Substitutions at the Interface Between a Nanobody and a Phage Morphogenesis Protein

The most distinctive feature of this target site is a proline in a helical segment, preceded by an arginine and followed by a serine and a leucine. It offers a rigid, greasy surface in a region otherwise rich in charge. The target is a putative phage morphogenesis protein of the HK97-gp10 family, from Holdemanella, and the binder is a nanobody. The structures and the binding effects described here are all products of computation; none has been measured.

Target sequence: MRVQIEGLAEMKKALTKKKVAVEKVASAVAKAGEKAEQTAKNLVPKDSGDLRDSIQHRFASGGKTIFIEALAKNKKGVEYAQYVEFGTKKHGDAQPFMRPAQSLGKKVLIEECKKLVETK
Starting nanobody sequence: QVQLVESGGGSVQAGGSLRLSCAASGSIFSIIAMGWYRQAPGKQRELVAAIYIGDYTNYADFVKGRFTISRDNAKNTVYLQMNSLKPEDTAVYYCKALVALSPSSVDFYDYWGQGTQVTVSS

This is the structural model for those sequences.
């Protein structure tokens, strides 16, 4: 399962108008990714060690796009994070960890970008 | 410092309803999750329901369809609407919150309320 951290598009006009350095924007994106990854690891069920260990953040598009991923596979080679996230008859009730992590990552990214816009 | 205050517990006849509330206060950047656990005498504490940042929910199998968790973001308050109550639902109900205290720290903190008694008589 893969989710993208959003919020940079919302801040793009303000960051461009204030001519915020690209490296500071990349730092804000990195902070959001780190916080979201840790949130997902904290929320994932404790008895899902392989799932927890497969949680990572990954940069794309030159550091402008960030994904949170949970990539653990069962014995049949099938990724199963979505069954934990949404629940099924066989896996029980939903235990969200990826979508809450995405939501926090967005909040962190917006807050860090606001600080960069206000620092002048 | 974060504090959780539960309310809404009490006694009710089987088939009745109760609404639990839990208000979080203190210096909080973000509430990652809030939820309800319960503990009957001689039993382990068990999850009842949780609501996450972004309004995603998790329910234990035994309460699905009878209980509804919700939140009021403006008040940092979570609610548990408990319908069709059974004697088996008798327990102390505890609020739990997982919080972030700042955007720049990776640390997360668990806080628990003191509990509120729910008693369902036959």
């Amino acid at each position: 399962m893969r989710v993208q951290i959003e919020g940079l598009a919302e801040m793009k006009k303000a960051l461009t108008k204030k001519k915020v350095a690209v490296e500071k924007v990349a730092s804000a994106v990195a902070k959001a990714g780190e916080k979201a990854e840790q949130t997902a690891k904290n929320l994932v069920p404790k008895d899902s060690g392989d799932l927890r260990d497969s949680i990572q953040h990954r940069f794309a598009s030159g550091g402008k796009t960030i994904f949170i991923e949970a990539l653990a596979k069962n014995k049949k080679g099938v990724e199963y994070a979505q069954y934990v996230e949404f629940g099924t008859k066989k896996h029980g009730d939903a235990q969200p960890f990826m979508r809450p992590a995405q939501s926090l990552g967005k909040k962190v990214l917006i807050e860090e970008c606001k600080k960069l816009v206000e620092t002048k | 410092q974060v504090q959780l205050v539960e309310s809404g517990g009490g006694s009710v006849q089987a088939g009745g309803s109760l609404r639990l509330s839990c208000a979080a206060s203190g210096s909080i950047f973000s509430i990652i999750a809030m939820g309800w656990y319960r503990q009957a005498p001689g039993k382990q504490r068990e999850l009842v329901a949780a609501i996450y940042i972004g309004d995603y929910t998790n329910y234990a199998d035994f309460v699905k369809g009878r209980f509804t968790i919700s939140r009021d973001n403006a008040k940092n308050t979570v609610y548990l609407q408990m319908n069709s109550l059974k004697p088996e639902d008798t327990a102390v109900y505890y609020c739990k919150a997982l919080v972030a205290l700042s955007p720049s720290s990776v640390d997360f903190y668990d806080y628990w309320g003191q509990g509120t008694q729910v008693t369902v008589s036959s």

Residues are numbered sequentially along each chain. The proline is target Pro100. Around it lie target Pro96, Arg99, Ser103 and Leu104, with the acidic Asp93 at one edge and the helical residues Lys35, Asn42, Leu43, Lys107 and Glu111 completing the site. In the starting design, binder Tyr52, Ile53 and Tyr56 (CDR2) cover Pro100, Phe29 (CDR1) lies against Lys107, Val108 and Glu111, and Phe108 (CDR3) rests among Lys35, Gln38, Thr39, Asn42 and Leu104. This design is the first baseline.

1. The first candidate carries Tyr52Phe, in CDR2. In the model, this mutation renders the binder much less sticky toward the target, and the baseline is retained. Tyr52 touches target Leu43, Pro96 and Pro100, whereas Phe52 is not placed with confidence. The two side chains differ only by a hydroxyl group, and the contacts do not explain so large a predicted loss.

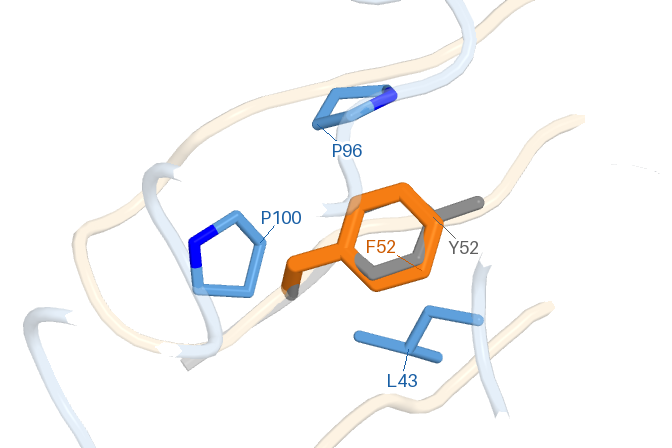
Close-up of Tyr52Phe laid onto the earlier design's pose, with the old side chain in gray, the new one in orange and target residues Leu43, Pro96 and Pro100 in blue. Dashes in these pictures mark polar contacts in a single prediction; the text follows the consensus of the predictions, so the two can differ.

2. The second candidate carries Val106Gly, in CDR3. If this mutation is applied to the baseline, predicted binding goes up by a large margin, and the candidate becomes the new baseline. Val106 makes only marginal contact with target Lys35 and Gln38, and Gly106 makes none that is steady. The changes lie elsewhere: the backbone of Tyr59 now hydrogen-bonds to Asp93, Pro103 moves from Glu111 to Val108, and the backbone bond to Lys35 passes from Ser105 to Ser104. Glycine, having no side chain, may let the loop settle more favorably.

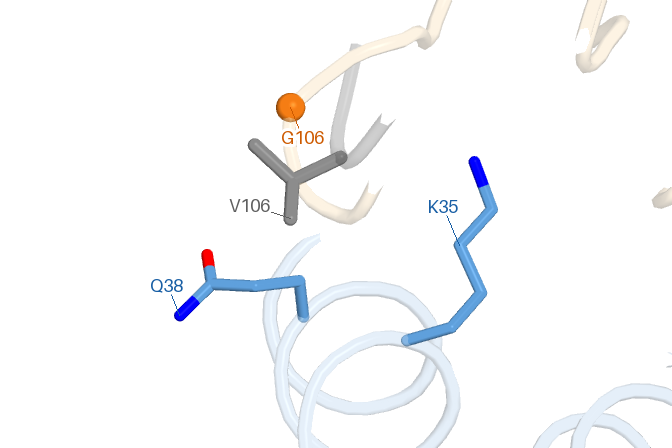
Close-up of Val106Gly, with target residues Lys35 and Gln38.

3. The third candidate returns to position 52 with Tyr52Ile. Against the baseline, it loses heavily on predicted affinity and is not carried forward. The tyrosine's contacts with target Leu43, Pro96 and Pro100 have no confidently modelled replacement. Isoleucine is greasy but lacks an aromatic ring, which may leave the two prolines less well covered.

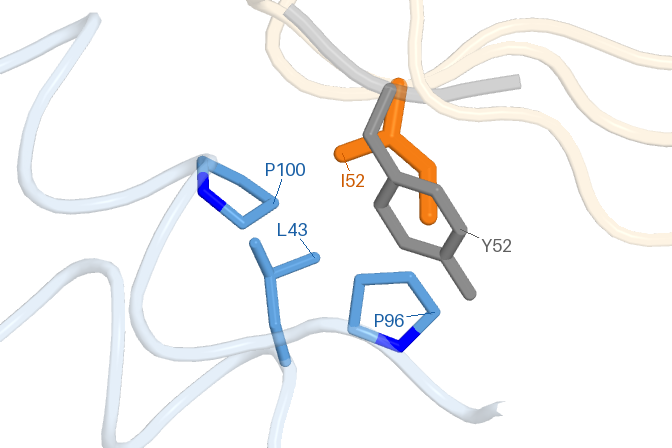
Close-up of Tyr52Ile, with target residues Leu43, Pro96 and Pro100.

4. The fourth candidate combines two CDR2 mutations, Ile53Trp/Thr57Tyr. In the model, the pair renders the binder far less sticky toward the target, and the baseline stands. Ile53 sits against target Pro100, Ser103 and Leu104, while Thr57 lies at the fringe near Asp93, Ala94 and Pro96. Neither new side chain is positioned reliably. Both are much larger than what they replace, so crowding is a plausible cause, but the pair does not show which mutation is responsible.

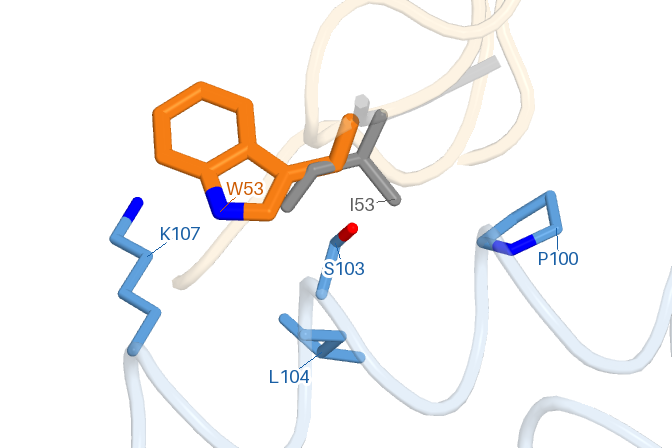
Close-up of Ile53Trp, with target residues Pro100, Ser103, Leu104 and Lys107.

5. The fifth candidate carries Tyr56Glu, also in CDR2. If this mutation is applied to the baseline, predicted binding goes down sharply, and the baseline is unchanged. Tyr56 covers target Pro96, Arg99 and Pro100; Glu56 has no dependable placement. A negative charge might be expected to suit Arg99, yet it brings no aromatic surface to the prolines, which may be the greater loss.

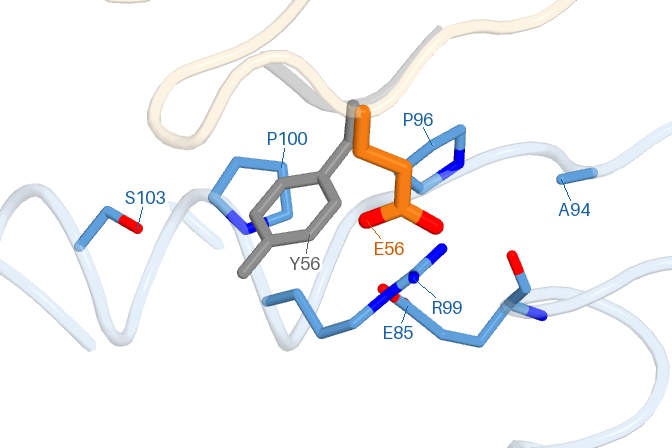
Close-up of Tyr56Glu laid onto the earlier design's pose, with target residues Glu85, Ala94, Pro96, Arg99, Pro100 and Ser103.

6. The sixth candidate joins a CDR1 mutation to one in CDR3, Ser30Leu/Ser104Tyr. Against the baseline, it loses on predicted affinity by a wide margin and is set aside. Ser30 rests against target Lys107, and the backbone of Ser104 hydrogen-bonds to Lys35. In the candidate, neither position is modelled with confidence. Two small polar residues become bulky ones, which may disturb a close fit, though their separate effects remain unknown.

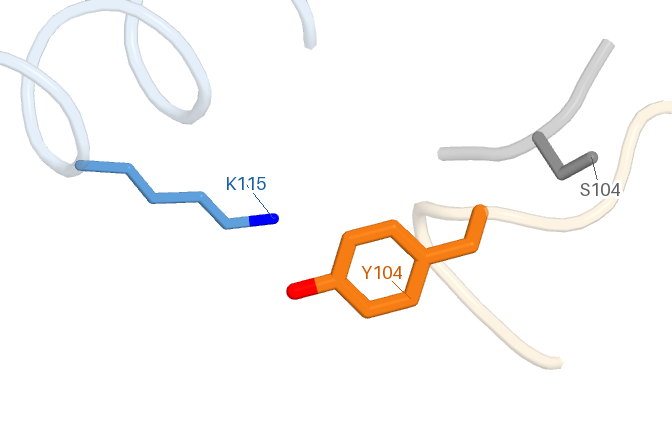
Close-up of Ser104Tyr laid onto the earlier design's pose, with target residue Lys115.

7. The seventh candidate carries Phe108Trp, in CDR3. In the model, this mutation renders the binder much less sticky toward the target, so the baseline remains. Trp108 nevertheless touches the same target residues as Phe108 does: Lys35, Gln38, Thr39 and Asn42. The contacts therefore do not account for the result; the larger ring system may simply fit less comfortably.

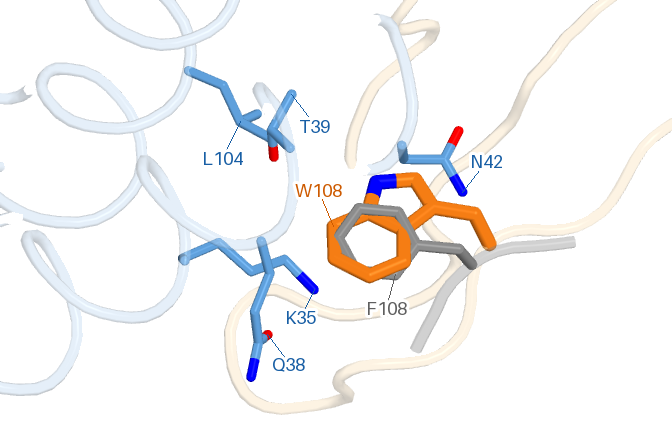
Close-up of Phe108Trp, with target residues Lys35, Gln38, Thr39, Asn42 and Leu104.

8. The eighth candidate pairs CDR2 and CDR3 mutations, Asn58Ile/Phe108Ile. If both are applied to the baseline, predicted binding goes down by a large margin, and neither is kept. Asn58 lies against target Ala94, and Phe108 spans Lys35, Gln38, Thr39 and Asn42. Both isoleucines lack a trustworthy pose. One change removes a polar group and the other an aromatic ring, and the loss cannot be assigned to either alone.

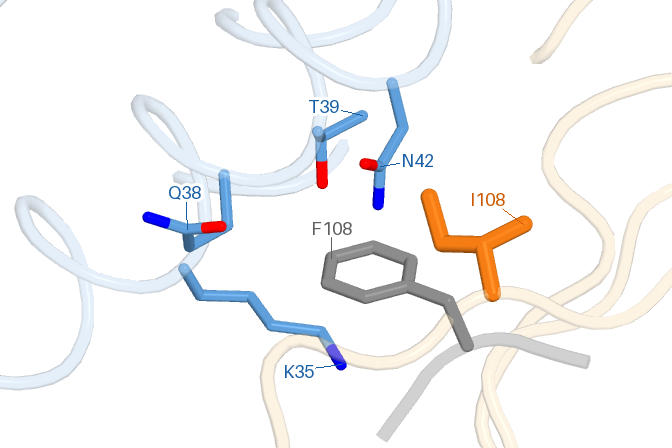
Close-up of Phe108Ile, with target residues Lys35, Gln38, Thr39 and Asn42.

9. The ninth candidate carries Asn58Leu alone. Against the baseline, it loses heavily on predicted affinity, and the baseline is retained. Contact shifts from target Ala94 to Asp93, the backbone hydrogen bond from Tyr59 to Asp93 disappears, and binder Asp61 again lies close to Asp93, like charge facing like. A greasy leucine is probably a poor partner for this acidic edge.

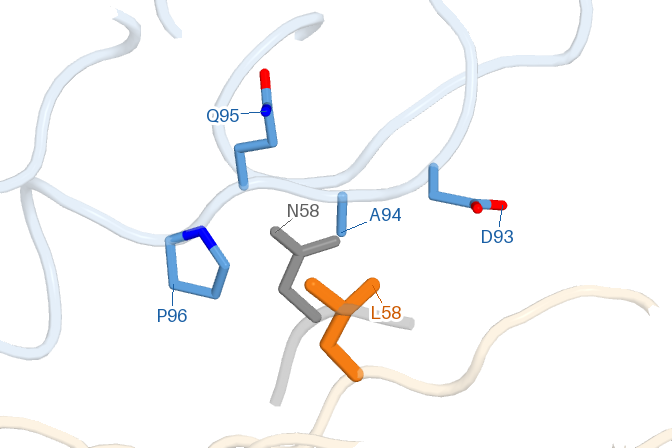
Close-up of Asn58Leu, with target residues Asp93, Ala94, Gln95 and Pro96.

10. The tenth candidate combines Asn58Tyr/Ser104Asp, in CDR2 and CDR3. In the model, the pair renders the binder less sticky toward the target, and it is not adopted. Tyr58 reaches target Asp93 and Gln95 in place of Ala94. Asp104 keeps the backbone hydrogen bond to Lys35 and adds a salt bridge with Lys31. These apparent gains do not explain the predicted loss, and the two mutations are not separated.

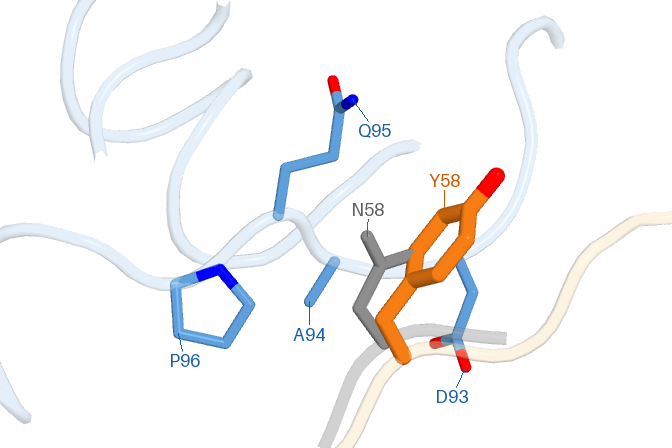
Close-up of Asn58Tyr, with target residues Asp93, Ala94, Gln95 and Pro96.

11. The eleventh candidate combines Phe29Trp/Pro103Met, in CDR1 and CDR3. If both are applied to the baseline, predicted binding goes up, and the candidate becomes the new baseline. Phe29 touches target Lys107, Val108 and Glu111 and has a backbone hydrogen bond to Lys107. Trp29 gives up that bond but extends to Lys35 and Leu104 and hydrogen-bonds to Glu111. Met103 keeps the contact with Val108, adds Glu112 and gains a backbone bond to Lys35, while neighboring CDR3 backbone bonds rearrange. Larger side chains may cover more of this surface, but the credit cannot be divided.

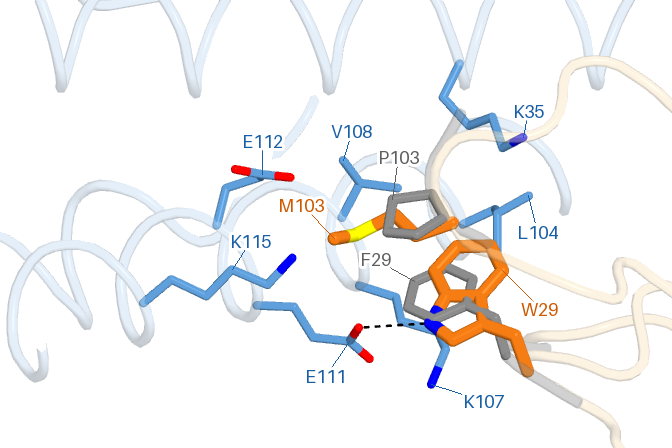
Close-up of Phe29Trp/Pro103Met, with target residues Lys35, Leu104, Lys107, Val108, Glu111, Glu112 and Lys115.

12. The twelfth candidate applies Tyr52Phe to the current baseline. Against it, the candidate roughly ties on predicted affinity, and the baseline is kept. Phe52 touches the same target residues as Tyr52: Leu43, Pro96 and Pro100. In this background the hydroxyl seems to matter little. Why the same mutation scores so poorly in the starting design is not evident from the contacts.

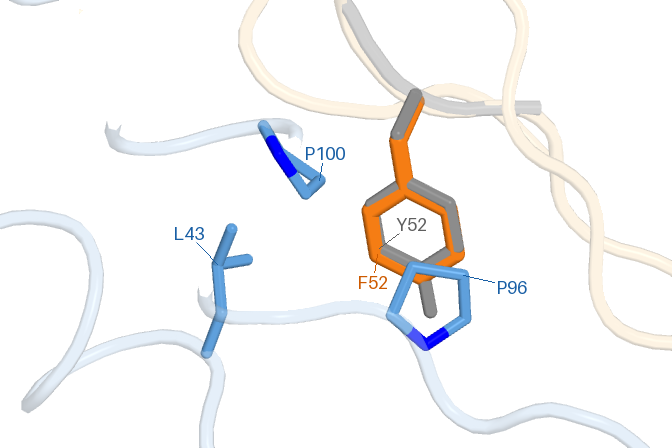
Close-up of Tyr52Phe, with target residues Leu43, Pro96 and Pro100.

13. The thirteenth candidate carries Ile53Arg, in CDR2. In the model, this mutation renders the binder far less sticky toward the target, and the baseline stands. Ile53 contacts target Pro100, Ser103 and Leu104, but Arg53 has no settled position. A long, charged side chain is likely to be a poor match for the greasy Pro100 and Leu104.

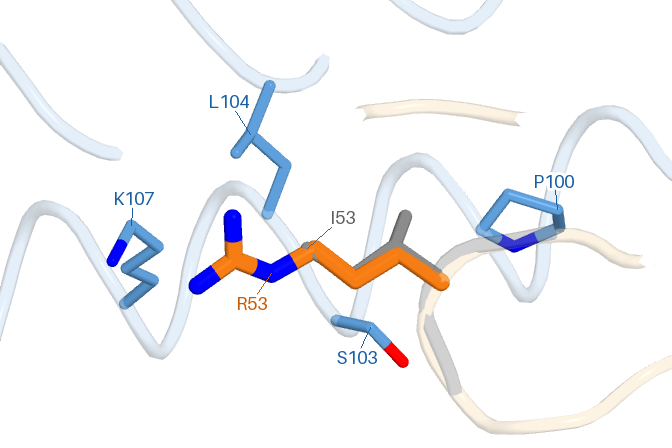
Close-up of Ile53Arg laid onto the earlier design's pose, with target residues Pro100, Ser103, Leu104 and Lys107.

14. The fourteenth candidate carries Met103Arg, in CDR3. If this mutation is applied to the baseline, predicted binding goes down sharply, and methionine is retained. Arg103 keeps the contact with target Val108 and the backbone bond to Lys35, and it forms salt bridges with Glu111 and Glu112. It also comes close to the like-charged Lys115, and the backbone bond from Gly106 to Gln38 is lost. Those costs may outweigh the new charge pairs.

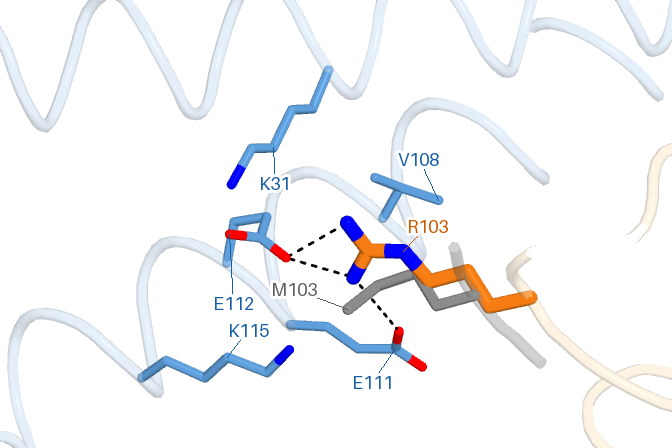
Close-up of Met103Arg, with target residues Lys31, Val108, Glu111, Glu112 and Lys115.

15. The fifteenth candidate combines two CDR2 mutations, Gly54Glu/Tyr56Phe. Against the baseline, it loses on predicted affinity by a large margin and is not carried forward. Gly54 only grazes target Ser103, whereas Tyr56 covers Pro96, Arg99 and Pro100. Neither replacement is confidently placed. Glu54 adds both bulk and charge, and Phe56 removes a hydroxyl; the pair leaves open which matters more.

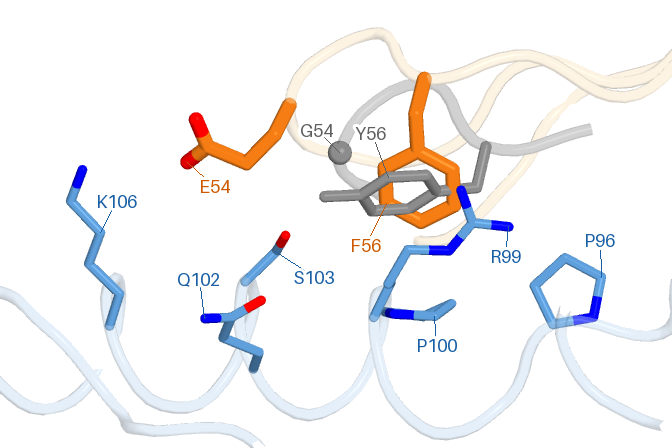
Close-up of Gly54Glu/Tyr56Phe, with target residues Pro96, Arg99, Pro100, Gln102, Ser103 and Lys106.

16. The sixteenth candidate carries Ile53Val. In the model, this mutation renders the binder neither appreciably more nor less sticky toward the target, and the baseline remains. Val53 keeps target Pro100 and Leu104 but loses Ser103, while Phe108 gains contact with Gln38. Valine is slightly smaller but equally greasy, which plausibly explains the near tie.

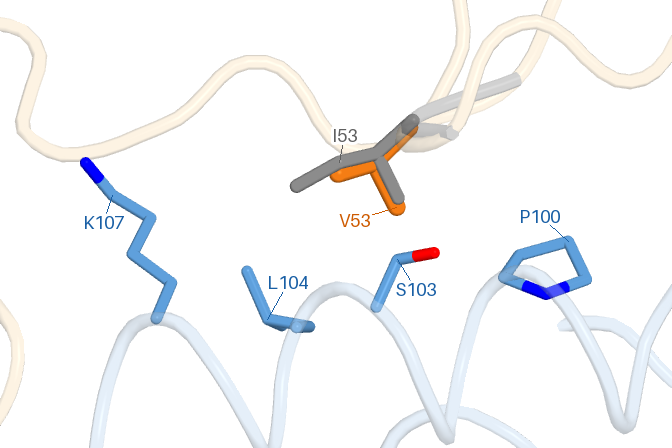
Close-up of Ile53Val, with target residues Pro100, Ser103, Leu104 and Lys107.

17. The seventeenth candidate carries Phe108Asp, in CDR3. If this mutation is applied to the baseline, predicted binding goes up, and the candidate becomes the new baseline. Phe108 lies against target Thr39 and Asn42 in this background. Asp108 instead forms a salt bridge with Lys35 and a hydrogen bond to Asn42. Trp29 regains a backbone bond to Lys107, although several CDR3 backbone bonds to Lys35 and Gln38 are lost. The opposite charge offered to Lys35 is the likeliest source of the gain.

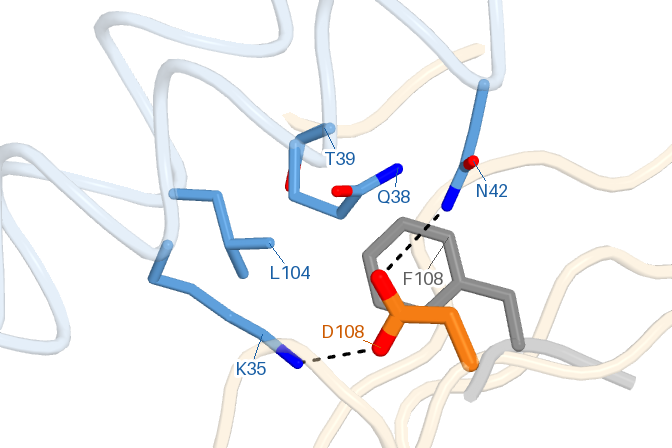
Close-up of Phe108Asp, with target residues Lys35, Gln38, Thr39, Asn42 and Leu104.

The last baseline is the best design overall. It carries Phe29Trp, Pro103Met, Val106Gly and Phe108Asp, and is predicted to bind far better than the starting design.

Final nanobody sequence: QVQLVESGGGSVQAGGSLRLSCAASGSIWSIIAMGWYRQAPGKQRELVAAIYIGDYTNYADFVKGRFTISRDNAKNTVYLQMNSLKPEDTAVYYCKALVALSMSSGDDYDYWGQGTQVTVSS

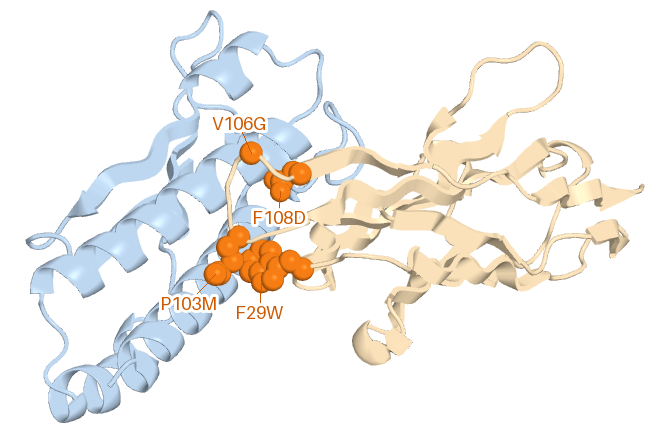
The whole final complex, with the target in pale blue, the binder in pale orange and the side chains that differ from the start shown as orange spheres.

Taken together, the predictions favor a binder that treats this target as a greasy patch bordered by charge. Over target Pro96 and Pro100, they favor aromatic side chains at binder positions 52 and 56. Phenylalanine is tolerated at 52 in the later background only, and at 56 it has been tried only alongside Gly54Glu. Position 53 calls for a compact, greasy residue: isoleucine and valine score alike, arginine scores far worse, and tryptophan fails in a pair. Near Asp93, asparagine at 58 remains the best choice tried, and leucine there is clearly disfavored.

In CDR1, tryptophan at 29 is favored alongside methionine at 103, as a pair whose shares are unknown. Arginine at 103 is disfavored despite its salt bridges, a reminder that added charge pairs do not guarantee a predicted gain. Glycine at 106 is strongly favored, although its direct contacts do not show why. At 108, aspartate suits Lys35 and Asn42 better than phenylalanine does, while tryptophan fares badly in the earlier background. Substitutions to avoid are therefore bulk or charge at position 53, greasy side chains beside Asp93, and a positive charge at 103, near Lys115.